Substitutions in an antibody Fv directed at an AraC/XylS-type domain

The target was a bacterial HTH araC/xylS-type domain-containing protein.

Target sequence: MPMQHAVIGALPGGKLRRVMAYIQSNLHRELRLAELSAVVHMSPYHFARLFKRATGVSPYRFVVHRRMDASIALLTTSTSSISSIARAVGFKTASHFATTFRRLTGVTPSAYQAGRAGVANSRAATSSARHSA

Starting Fv, with heavy and light chains each numbered sequentially: VH: DVQLQESGPSLVKPSQTLSLTCSVTGDSITSGEWSWIRKFPGNRLEYMGYVDYGGDTLYNPSLKSRISITRDTSKNQYYLDLNSVTTEDTATYYCANPNNGYWGQGTLVTVSA VL: DIVLTQSPATLSVTPGNSVSLSCRASQSVGLRLHWYQQKSHESPRLLIKFANYLLSGIPSRFSGSGSGTDFTLSINSVETEDFGMYFCQQSYNFTGTFGGGTKLEIK

The predicted pose of the binder on its target:
């Protein structure tokens, strides 16, 4: 084992929670492997291996999926532009966001938002109550 | 028009490896996540695992020592190998891209001596 | 491991009446809960993604609600074509798991 802590073989639950919270709070910006591993005081390689053992996926894939979850929440609750949502969840371009979103969810962000627009407008219209479904 | 079609044996002997092929037309398997899912007698569904757009796999922990999912992007096919089968592996096996709602028709595989 | 408990196991209904099917997760899955229908000798059919997104081509009498641990599939005015098995499936832990199913049958 290159490090004594790595001999234990698992990412401790406290460290896992810390790096997950860090990811969640910083989705809007670039998250490099070295930065994530530093949150829990590990080398990038050791961190990536233990993270995958603990979560089943690489740190990169985990970040992408958390970004998708955040975007789904935004698409559900707002009529913000696709490009605005893409930036809010850490994508540099709306095109890359749309491609990734469709690949992982099966629908485009605009189709998803349009299918949920009635829910957001219905929230505004539920002050009227009779339009609620 | 995306189609998924399972092919392979309908009968496998205990201790052998069950090997199935999913042939995909109308979409590229380098796009999205391509899964194997099985339905046991009694209508219980089990997610077995997938291969993703980059070729990485993720397996159900209960199968991890026995399962392998691979692909051949030139043939637009992906594969299931399930080692050391027992009669408890008798099920209808589906290939699927659940995120897009694409499912094969399923193939019944019986494990019997 | 995330366990999905569906209730009831069997739901008998007269066509025209409305029903609700329950799916409870052993831990939060956020919005990553999906609903499938499966009729005899058919492949599963995805109805609803991410708790309440109704797929194109699925009748509007189907709807979904919930988040976290408690989810509901509602069918307003059940039609004869709706009888069959209904499964919830979570995708929070990436490999996903299915609930045990609810059989919707004619009363």
């Amino acid at each position: 084992m290159p490090m004594q802590h790595a001999v234990i073989g698992a990412l401790p639950g406290g460290k896992l929670r810390r790096v997950m919270a860090y990811i969640q709070s910083n989705l809007h910006r670039e998250l490099r492997l070295a930065e994530l591993s530093a949150v829990v005081h590990m080398s990038p390689y050791h961190f990536a291996r233990l993270f995958k053992r603990a979560t089943g996926v690489s740190p990169y894939r985990f970040v992408v999926h958390r970004r998708m979850d955040a975007s789904i929440a935004l698409l559900t609750t707002s009529t913000s532009s696709i490009s605005s949502i893409a930036r809010a969840v850490g994508f540099k371009t709306a095109s890359h966001f749309a491609t990734t979103f469709r690949r992982l969810t099966g629908v485009t962000p605009s189709a998803y938002q349009a299918g949920r627009a009635g829910v957001a407008n219905s929230r505004a219209a539920t002050s009227s109550a009779r339009h609620s479904a | 028009d995306v189609q998924l079609q399972e092919s392979g044996p309908s009968l496998v002997k205990p201790s052998q490896t069950l090997s199935l092929t999913c042939s995909v037309t109308g979409d590229s398997i380098t796009s999205g996540e391509w899964s194997w899912i099985r339905k046991f007698p009694g209508n219980r569904l089990e997610y077995m695992g997938y291969v993703d757009y980059g070729g990485d796999t993720l397996y159900n922990p209960s199968l991890k020592s026995r399962i392998s999912i691979t692909r051949d992007t030139s043939k637009n096919q992906y594969y299931l190998d399930l080692n050391s089968v027992t009669t408890e592996d008798t099920a209808t096996y589906y290939c699927a891209n659940p995120n897009n709602g694409y499912w094969g028709q399923g193939t019944l595989v019986t494990v019997s001596a | 491991d995330i366990v999905l408990t569906q209730s009831p196991a069997t739901l008998s209904v007269t066509p025209g009446n409305s029903v609700s099917l329950s799916c409870r997760a052993s831990q939060s899955v956020g919005l990553r809960l999906h609903w499938y229908q499966q009729k005899s000798h058919e492949s599963p059919r995805l109805l609803i993604k991410f708790a309440n997104y109704l797929l194109s081509g699925i009748p509007s009498r189907f709807s979904g609600s919930g988040s976290g641990t408690d989810f509901t599939l509602s069918i307003n005015s059940v039609e004869t074509e709706d009888f069959g098995m209904y499964f919830c499936q979570q995708s929070y832990n990436f490999t996903g798991t299915f609930g045990g199913g609810t059989k919707l049958e004619i009363k």

All structures and binding outcomes described here were computed rather than measured.

1. With light p.Phe50Asn/p.Tyr92Phe in place, the Fv was predicted to bind less well than the starting design. In CDR-L2, light Phe50 had rested against target Ile72 and Thr105, whereas the smaller, polar asparagine reached only Ile72. Light Phe92 in CDR-L3 gained a backbone hydrogen bond to target Arg66, but light Arg32 no longer packed against target His65. Reduced nonpolar contact was a plausible cause, although the effects of the two substitutions could not be separated. Neither was kept.

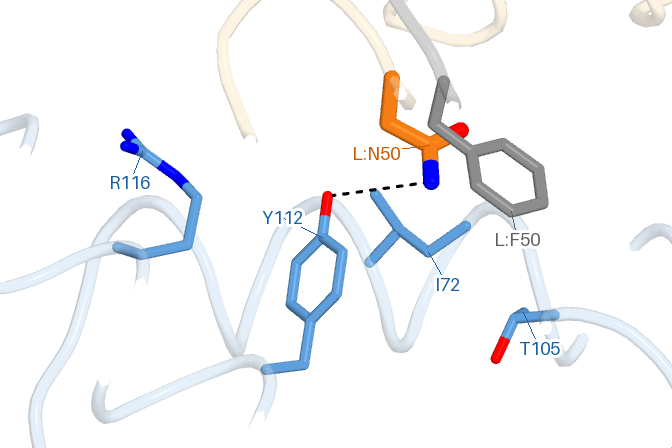
Light p.Phe50Asn, with the old side chain in gray, the new one in orange, and target Ile72, Thr105, Tyr112 and Arg116 in blue. These views use one predicted model apiece and draw its polar contacts as dashes; the discussion ignores those that don't recur across predictions.

2. In the presence of light p.Asn52Thr, predicted binding appeared essentially unaffected. The CDR-L2 asparagine had only grazed target Arg116, while threonine formed a hydrogen bond to it. Such a bond may do little more than replace one to water, and the starting design was retained.

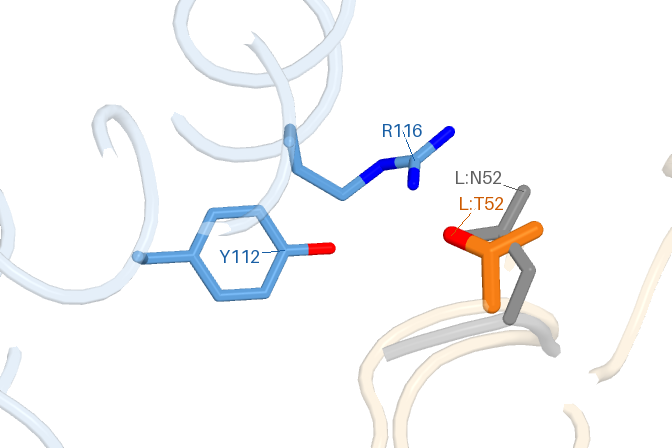
Light p.Asn52Thr beside target Tyr112 and Arg116.

3. The light p.Tyr53Gln substitution reduced predicted affinity and was discarded. The CDR-L2 tyrosine had lain across target Val107, Tyr112 and Gly115; glutamine met Tyr112 and Arg116, and the Fv shifted on the target. A broad, rigid ring probably covered this largely nonpolar patch better than a flexible amide could.

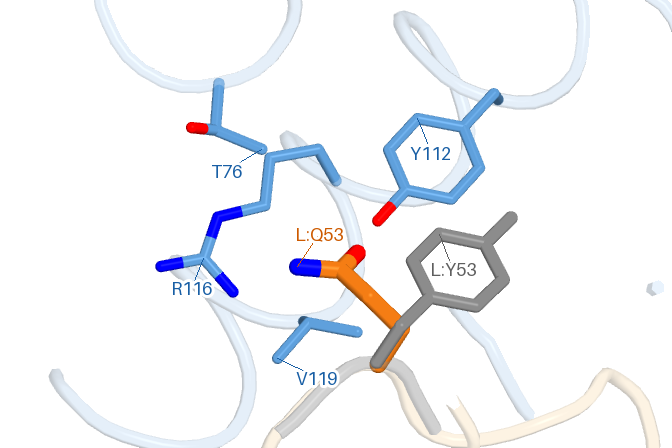
Light p.Tyr53Gln near target Thr76, Tyr112, Arg116 and Val119, with the old binder superimposed on the new pose.

4. The mutant carrying light p.Tyr92His outperformed the starting design in predicted binding and became the best design so far. Tyrosine at this CDR-L3 position had scarcely reached target Arg66, whereas histidine made a backbone hydrogen bond to target His65. Heavy Leu58 also settled against target Val57, and light Leu31 against target Thr76. The smaller ring may have let the Fv seat more favorably, outweighing the loss of the salt bridge from heavy Asp52 to target Arg61 and of a hydrogen bond from light Arg32 to target His65.

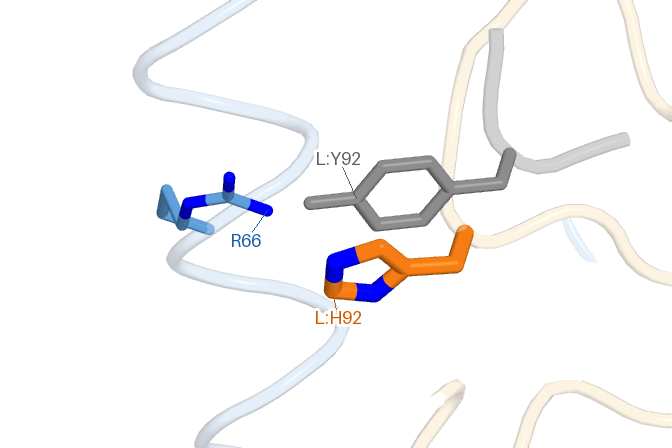
Light p.Tyr92His beside target Arg66.

5. When light p.Phe50Val was applied to this new design, predicted binding fell sharply. Valine still touched target Ile72 and Tyr112 but, unlike phenylalanine, missed Thr105. Light Leu31 parted from target Thr76, and the hydrogen bond from light Arg32 moved from the backbone of target His65 to its side chain. The short, branched residue probably underfilled the site, and the return of the salt bridge between heavy Asp52 and target Arg61 did not compensate.

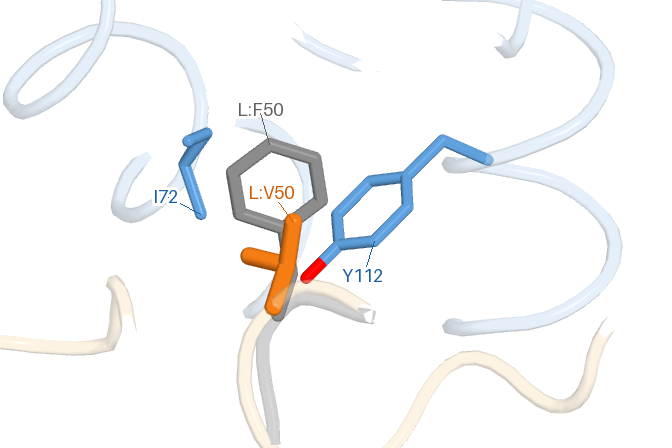
Light p.Phe50Val near target Ile72 and Tyr112, with the old binder superimposed on the new pose.

6. In terms of predicted binding, the light p.Phe50Ile/p.Tyr53Ser mutant was severely impaired. The original CDR-L2 rings had together covered target Ile72, Thr105, Val107, Tyr112 and Gly115. Without them the Fv could not be placed reliably, so the new contacts were unknown. Loss of aromatic surface was a likely cause, with no way to apportion it between the positions.

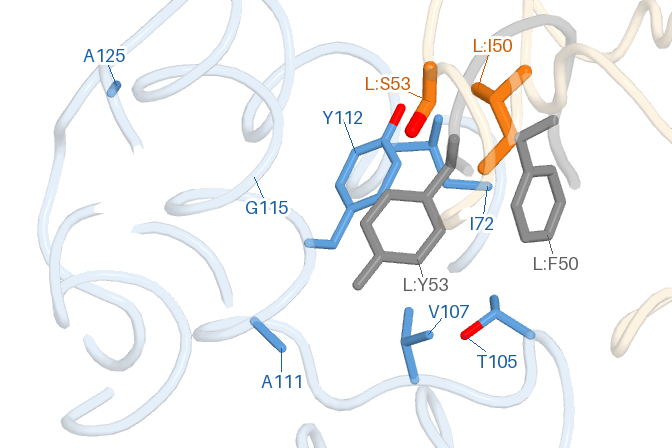
Light p.Phe50Ile/p.Tyr53Ser among target residues including Ile72, Thr105, Val107, Tyr112 and Gly115.

7. With light p.Lys49Leu/p.His92Gln in place, the Fv was expected to bind far more weakly than the best design so far. Light Lys49, a framework residue, had leaned on target Thr105, and light His92 had made the backbone hydrogen bond to target His65. No dependable complex emerged to show whether removing the charge, replacing the imidazole or both accounted for the decline.

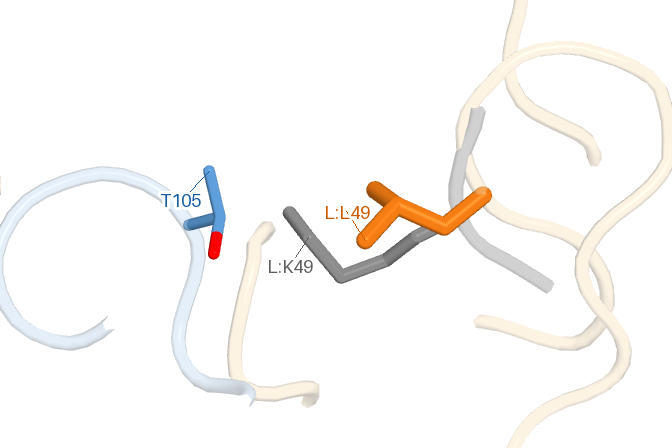
Light p.Lys49Leu beside target Thr105.

8. In the presence of light p.Arg32Asn/p.Phe94Gln, modelled binding appeared greatly diminished. Light Arg32 in CDR-L1 had formed a salt bridge with target Asp69 and a hydrogen bond to the backbone of target His65. Light Phe94 in CDR-L3 had nestled among target Val57, Phe62 and His65. Neutral amides presumably replaced neither the charge nor the hydrophobic ring, but the mutant's placement was too uncertain to confirm this.

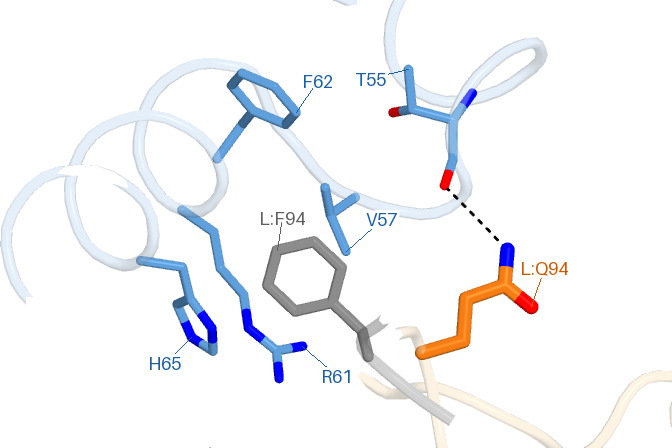
Light p.Phe94Gln among target Thr55, Val57, Arg61, Phe62 and His65.

9. The heavy p.Asp56Leu/light p.Phe50Val substitutions greatly reduced predicted affinity. Heavy Asp56 in CDR-H2 had made no lasting contact, and leucine merely brushed target Arg61. Light Val50 again missed target Thr105. The Fv shifted, and among other rearrangements heavy Asp52 replaced heavy Glu33 as the salt-bridge partner of target Arg61. Because the valine alone had been very damaging, it could have accounted for this result.

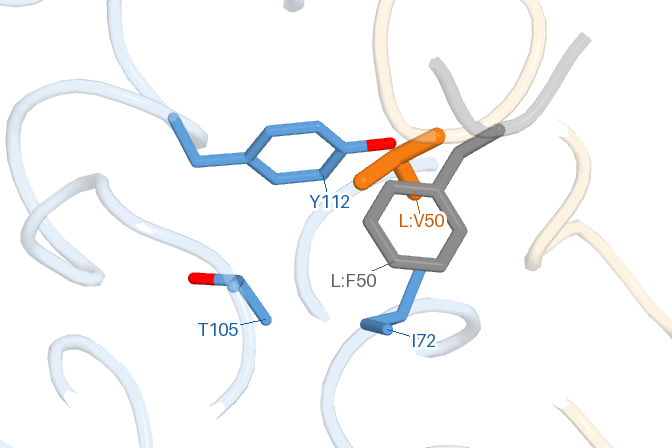
Light p.Phe50Val near target Ile72, Thr105 and Tyr112.

10. The mutant carrying heavy p.Asn99Phe/p.Asn100Asp fell far short of the best design so far in computed binding. In CDR-H3, heavy Asn99 had packed against target Leu104 and hydrogen-bonded to its backbone; phenylalanine only skimmed target Leu104 and Thr105. Heavy Asp100 lost the asparagine's faint contacts with target Arg102, Arg103 and Gly106. The loop may have accommodated the added bulk or the new charge poorly.

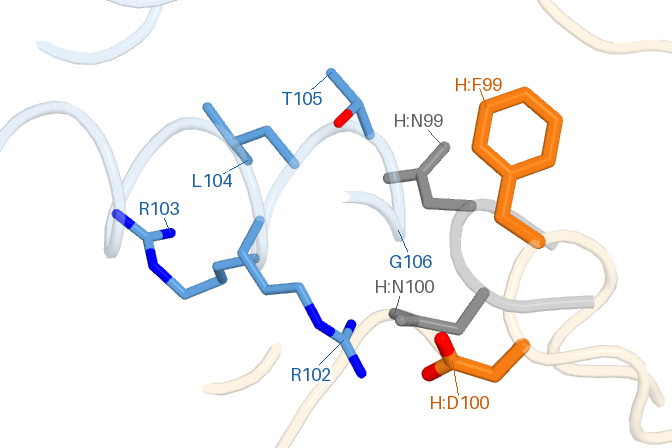
Heavy p.Asn99Phe/p.Asn100Asp alongside target Arg102 to Gly106.

11. When heavy p.Gly32Asp was introduced, predicted binding went down. Like the glycine, the CDR-H1 aspartate made only marginal contact with target Arg103, forming no salt bridge despite its opposite charge. Heavy Asn99 lost its hydrogen bond to the backbone of target Leu104, and packing against target Val57 and Thr76 diminished. Adding a side chain may have disturbed the neighboring loops.

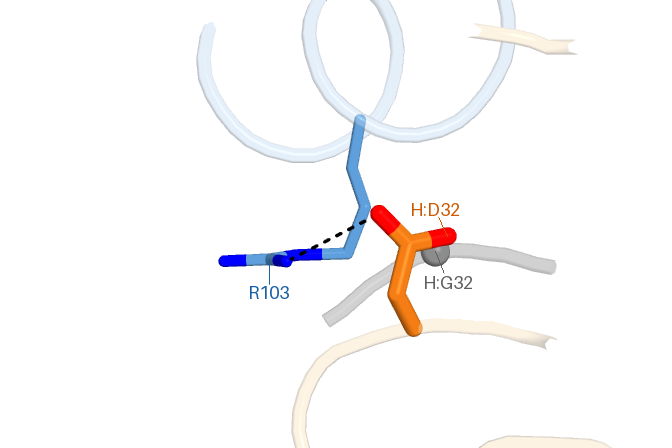
Heavy p.Gly32Asp beside target Arg103.

12. As to predicted binding, the light p.Asn52Tyr/p.Phe94Val mutant was strongly impaired. Light Tyr52 exchanged the hydrogen bond to target Arg116, which asparagine made in the best design so far, for contact with target Val119. Light Val94 lost the ring's hold on target Val57, Phe62 and His65, and the Fv moved. Valine was probably too short for that patch, although the bulky tyrosine could also have contributed.

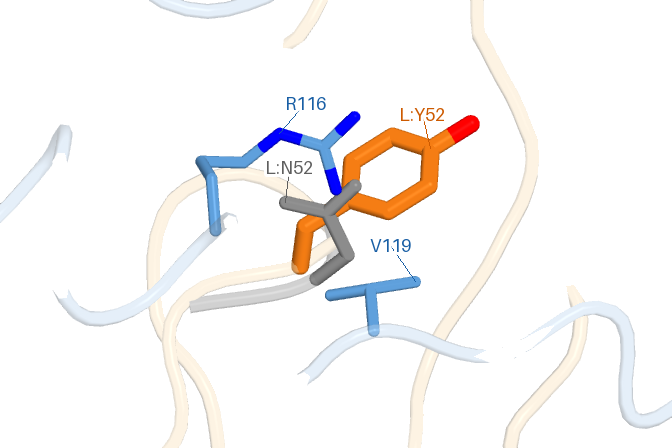
Light p.Asn52Tyr near target Arg116 and Val119, with the old binder superimposed on the new pose.

13. With light p.Arg32Tyr in place, the Fv was predicted to bind far less well, and no trustworthy arrangement of the complex was obtained. This substitution isolated the importance of the arginine, which had lain along target His65 and Asp69. Tyrosine offered bulk and a hydroxyl but no positive charge, suggesting that pairing with target Asp69 was central to this site.

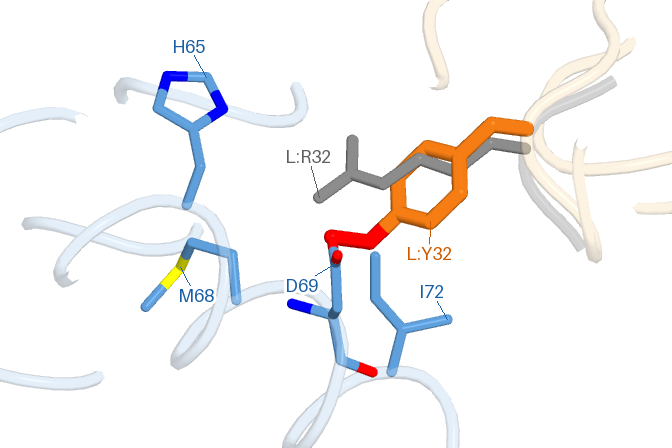
Light p.Arg32Tyr among target His65, Met68, Asp69 and Ile72.

14. In the presence of light p.Asn52Thr/p.Ser56Asp, computed binding appeared about the same, and the pair was not adopted. Threonine preserved the hydrogen bond to target Arg116, while light position 56 in CDR-L2 had no persistent contact as either serine or aspartate. Both observations were consistent with a little-changed interface.

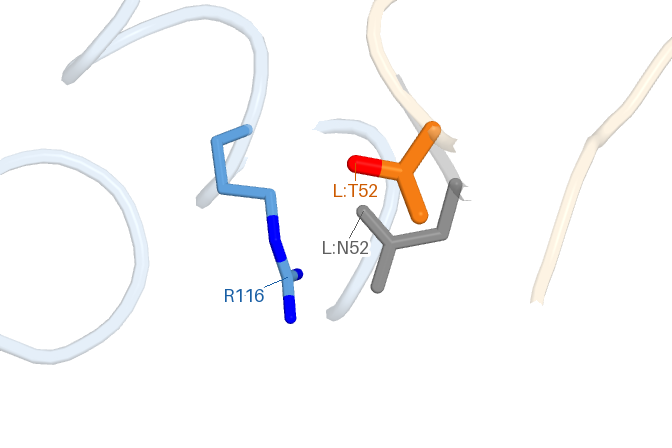
Light p.Asn52Thr beside target Arg116.

15. The heavy p.Tyr53Glu/light p.Asn52Ser substitutions were roughly neutral for predicted affinity and were not kept. In CDR-H2, glutamate retained the tyrosine's packing against target Arg103 and added a salt bridge, while light Ser52 still bonded to target Arg116. Heavy Asp52 regained its salt bridge with target Arg61, but heavy Thr57 lost a backbone hydrogen bond to target Lys52. The cost of stripping water from the charges may have offset their attraction.

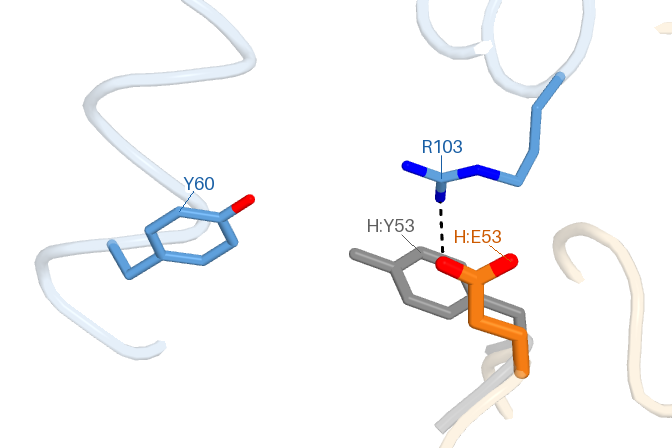
Heavy p.Tyr53Glu near target Tyr60 and Arg103.

16. The mutant carrying light p.Phe50Tyr/p.Ser56Thr underperformed the best design so far in predicted binding. Tyrosine met target Ile72, Thr105 and Tyr112 just as phenylalanine had, and light position 56 remained without a stable partner, so the contacts did not explain the decline. One possibility was that the added hydroxyl was poorly suited to these nonpolar surroundings.

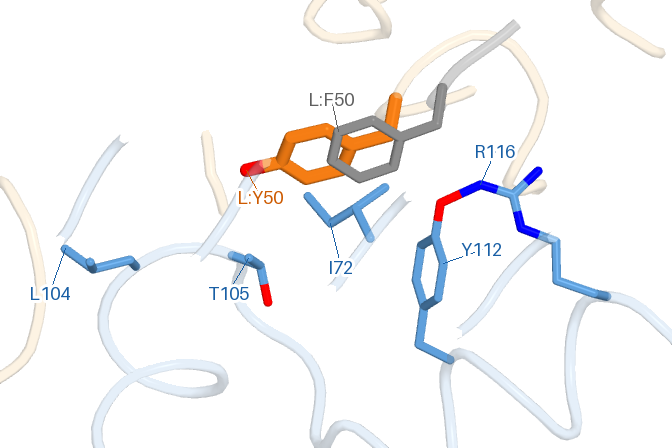
Light p.Phe50Tyr among target Ile72, Leu104, Thr105, Tyr112 and Arg116.

17. When heavy p.Pro98Leu/light p.Gly96Arg was applied, predicted binding went up, and both substitutions were kept. Neither position, in CDR-H3 and CDR-L3 respectively, touched the target consistently before or after. Light Phe94 gained packing against target Arg61, while heavy Leu58 left target Val57 and heavy Asn99 lost its hydrogen bond to the backbone of target Leu104. These changes did not clearly explain the gain. Replacing proline or glycine may have reshaped the loops, but neither substitution could be credited alone.

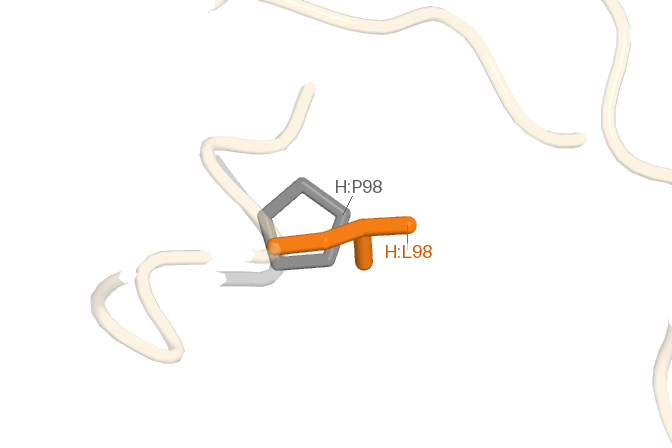
Heavy p.Pro98Leu, with the old binder superimposed on the new pose and no target residue close enough to be drawn.

The best design overall combined heavy p.Pro98Leu with light p.Tyr92His/p.Gly96Arg. Its interface was modelled with confidence, and it was predicted to bind far better than the starting Fv.

Final sequence: VH: DVQLQESGPSLVKPSQTLSLTCSVTGDSITSGEWSWIRKFPGNRLEYMGYVDYGGDTLYNPSLKSRISITRDTSKNQYYLDLNSVTTEDTATYYCANLNNGYWGQGTLVTVSA VL: DIVLTQSPATLSVTPGNSVSLSCRASQSVGLRLHWYQQKSHESPRLLIKFANYLLSGIPSRFSGSGSGTDFTLSINSVETEDFGMYFCQQSHNFTRTFGGGTKLEIK

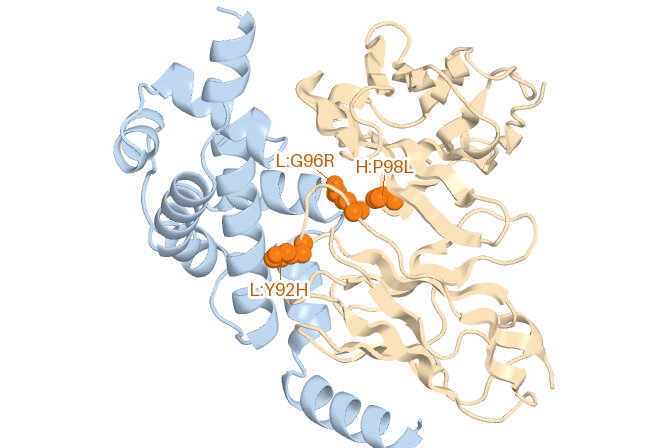
The whole final complex, with the target in pale blue, the binder in pale orange and the side chains that differ from the start as orange spheres.

Taken together, the predictions favored an interface carried largely by the light chain. They called for arginine at light position 32, facing target His65 and Asp69; phenylalanine at light 50, against target Ile72, Thr105 and Tyr112; and tyrosine at light 53, over target Val107, Ala111, Tyr112 and Gly115. Phenylalanine at light 94, against target Val57, Arg61, Phe62 and His65, also appeared important, although it was only replaced alongside other residues. Histidine was preferred to tyrosine at light 92, and heavy Leu98 with light Arg96 was favored as a pair. Small polar residues served about equally at light 52, beside target Arg116.

On the heavy chain, the favored design kept Glu33 paired with target Arg61, Asn99 against target Leu104, and Tyr53 against target Arg103, where glutamate also seemed tolerable. The predictions argued against shrinking the contacting rings at light 50, 53 and 94 or making them more polar, against removing the charge at light 32, and against placing aspartate at heavy 32 or phenylalanine and aspartate together at heavy 99 and 100. They gave little reward for simply adding a hydrogen bond to target Arg116 or a salt bridge to target Arg103.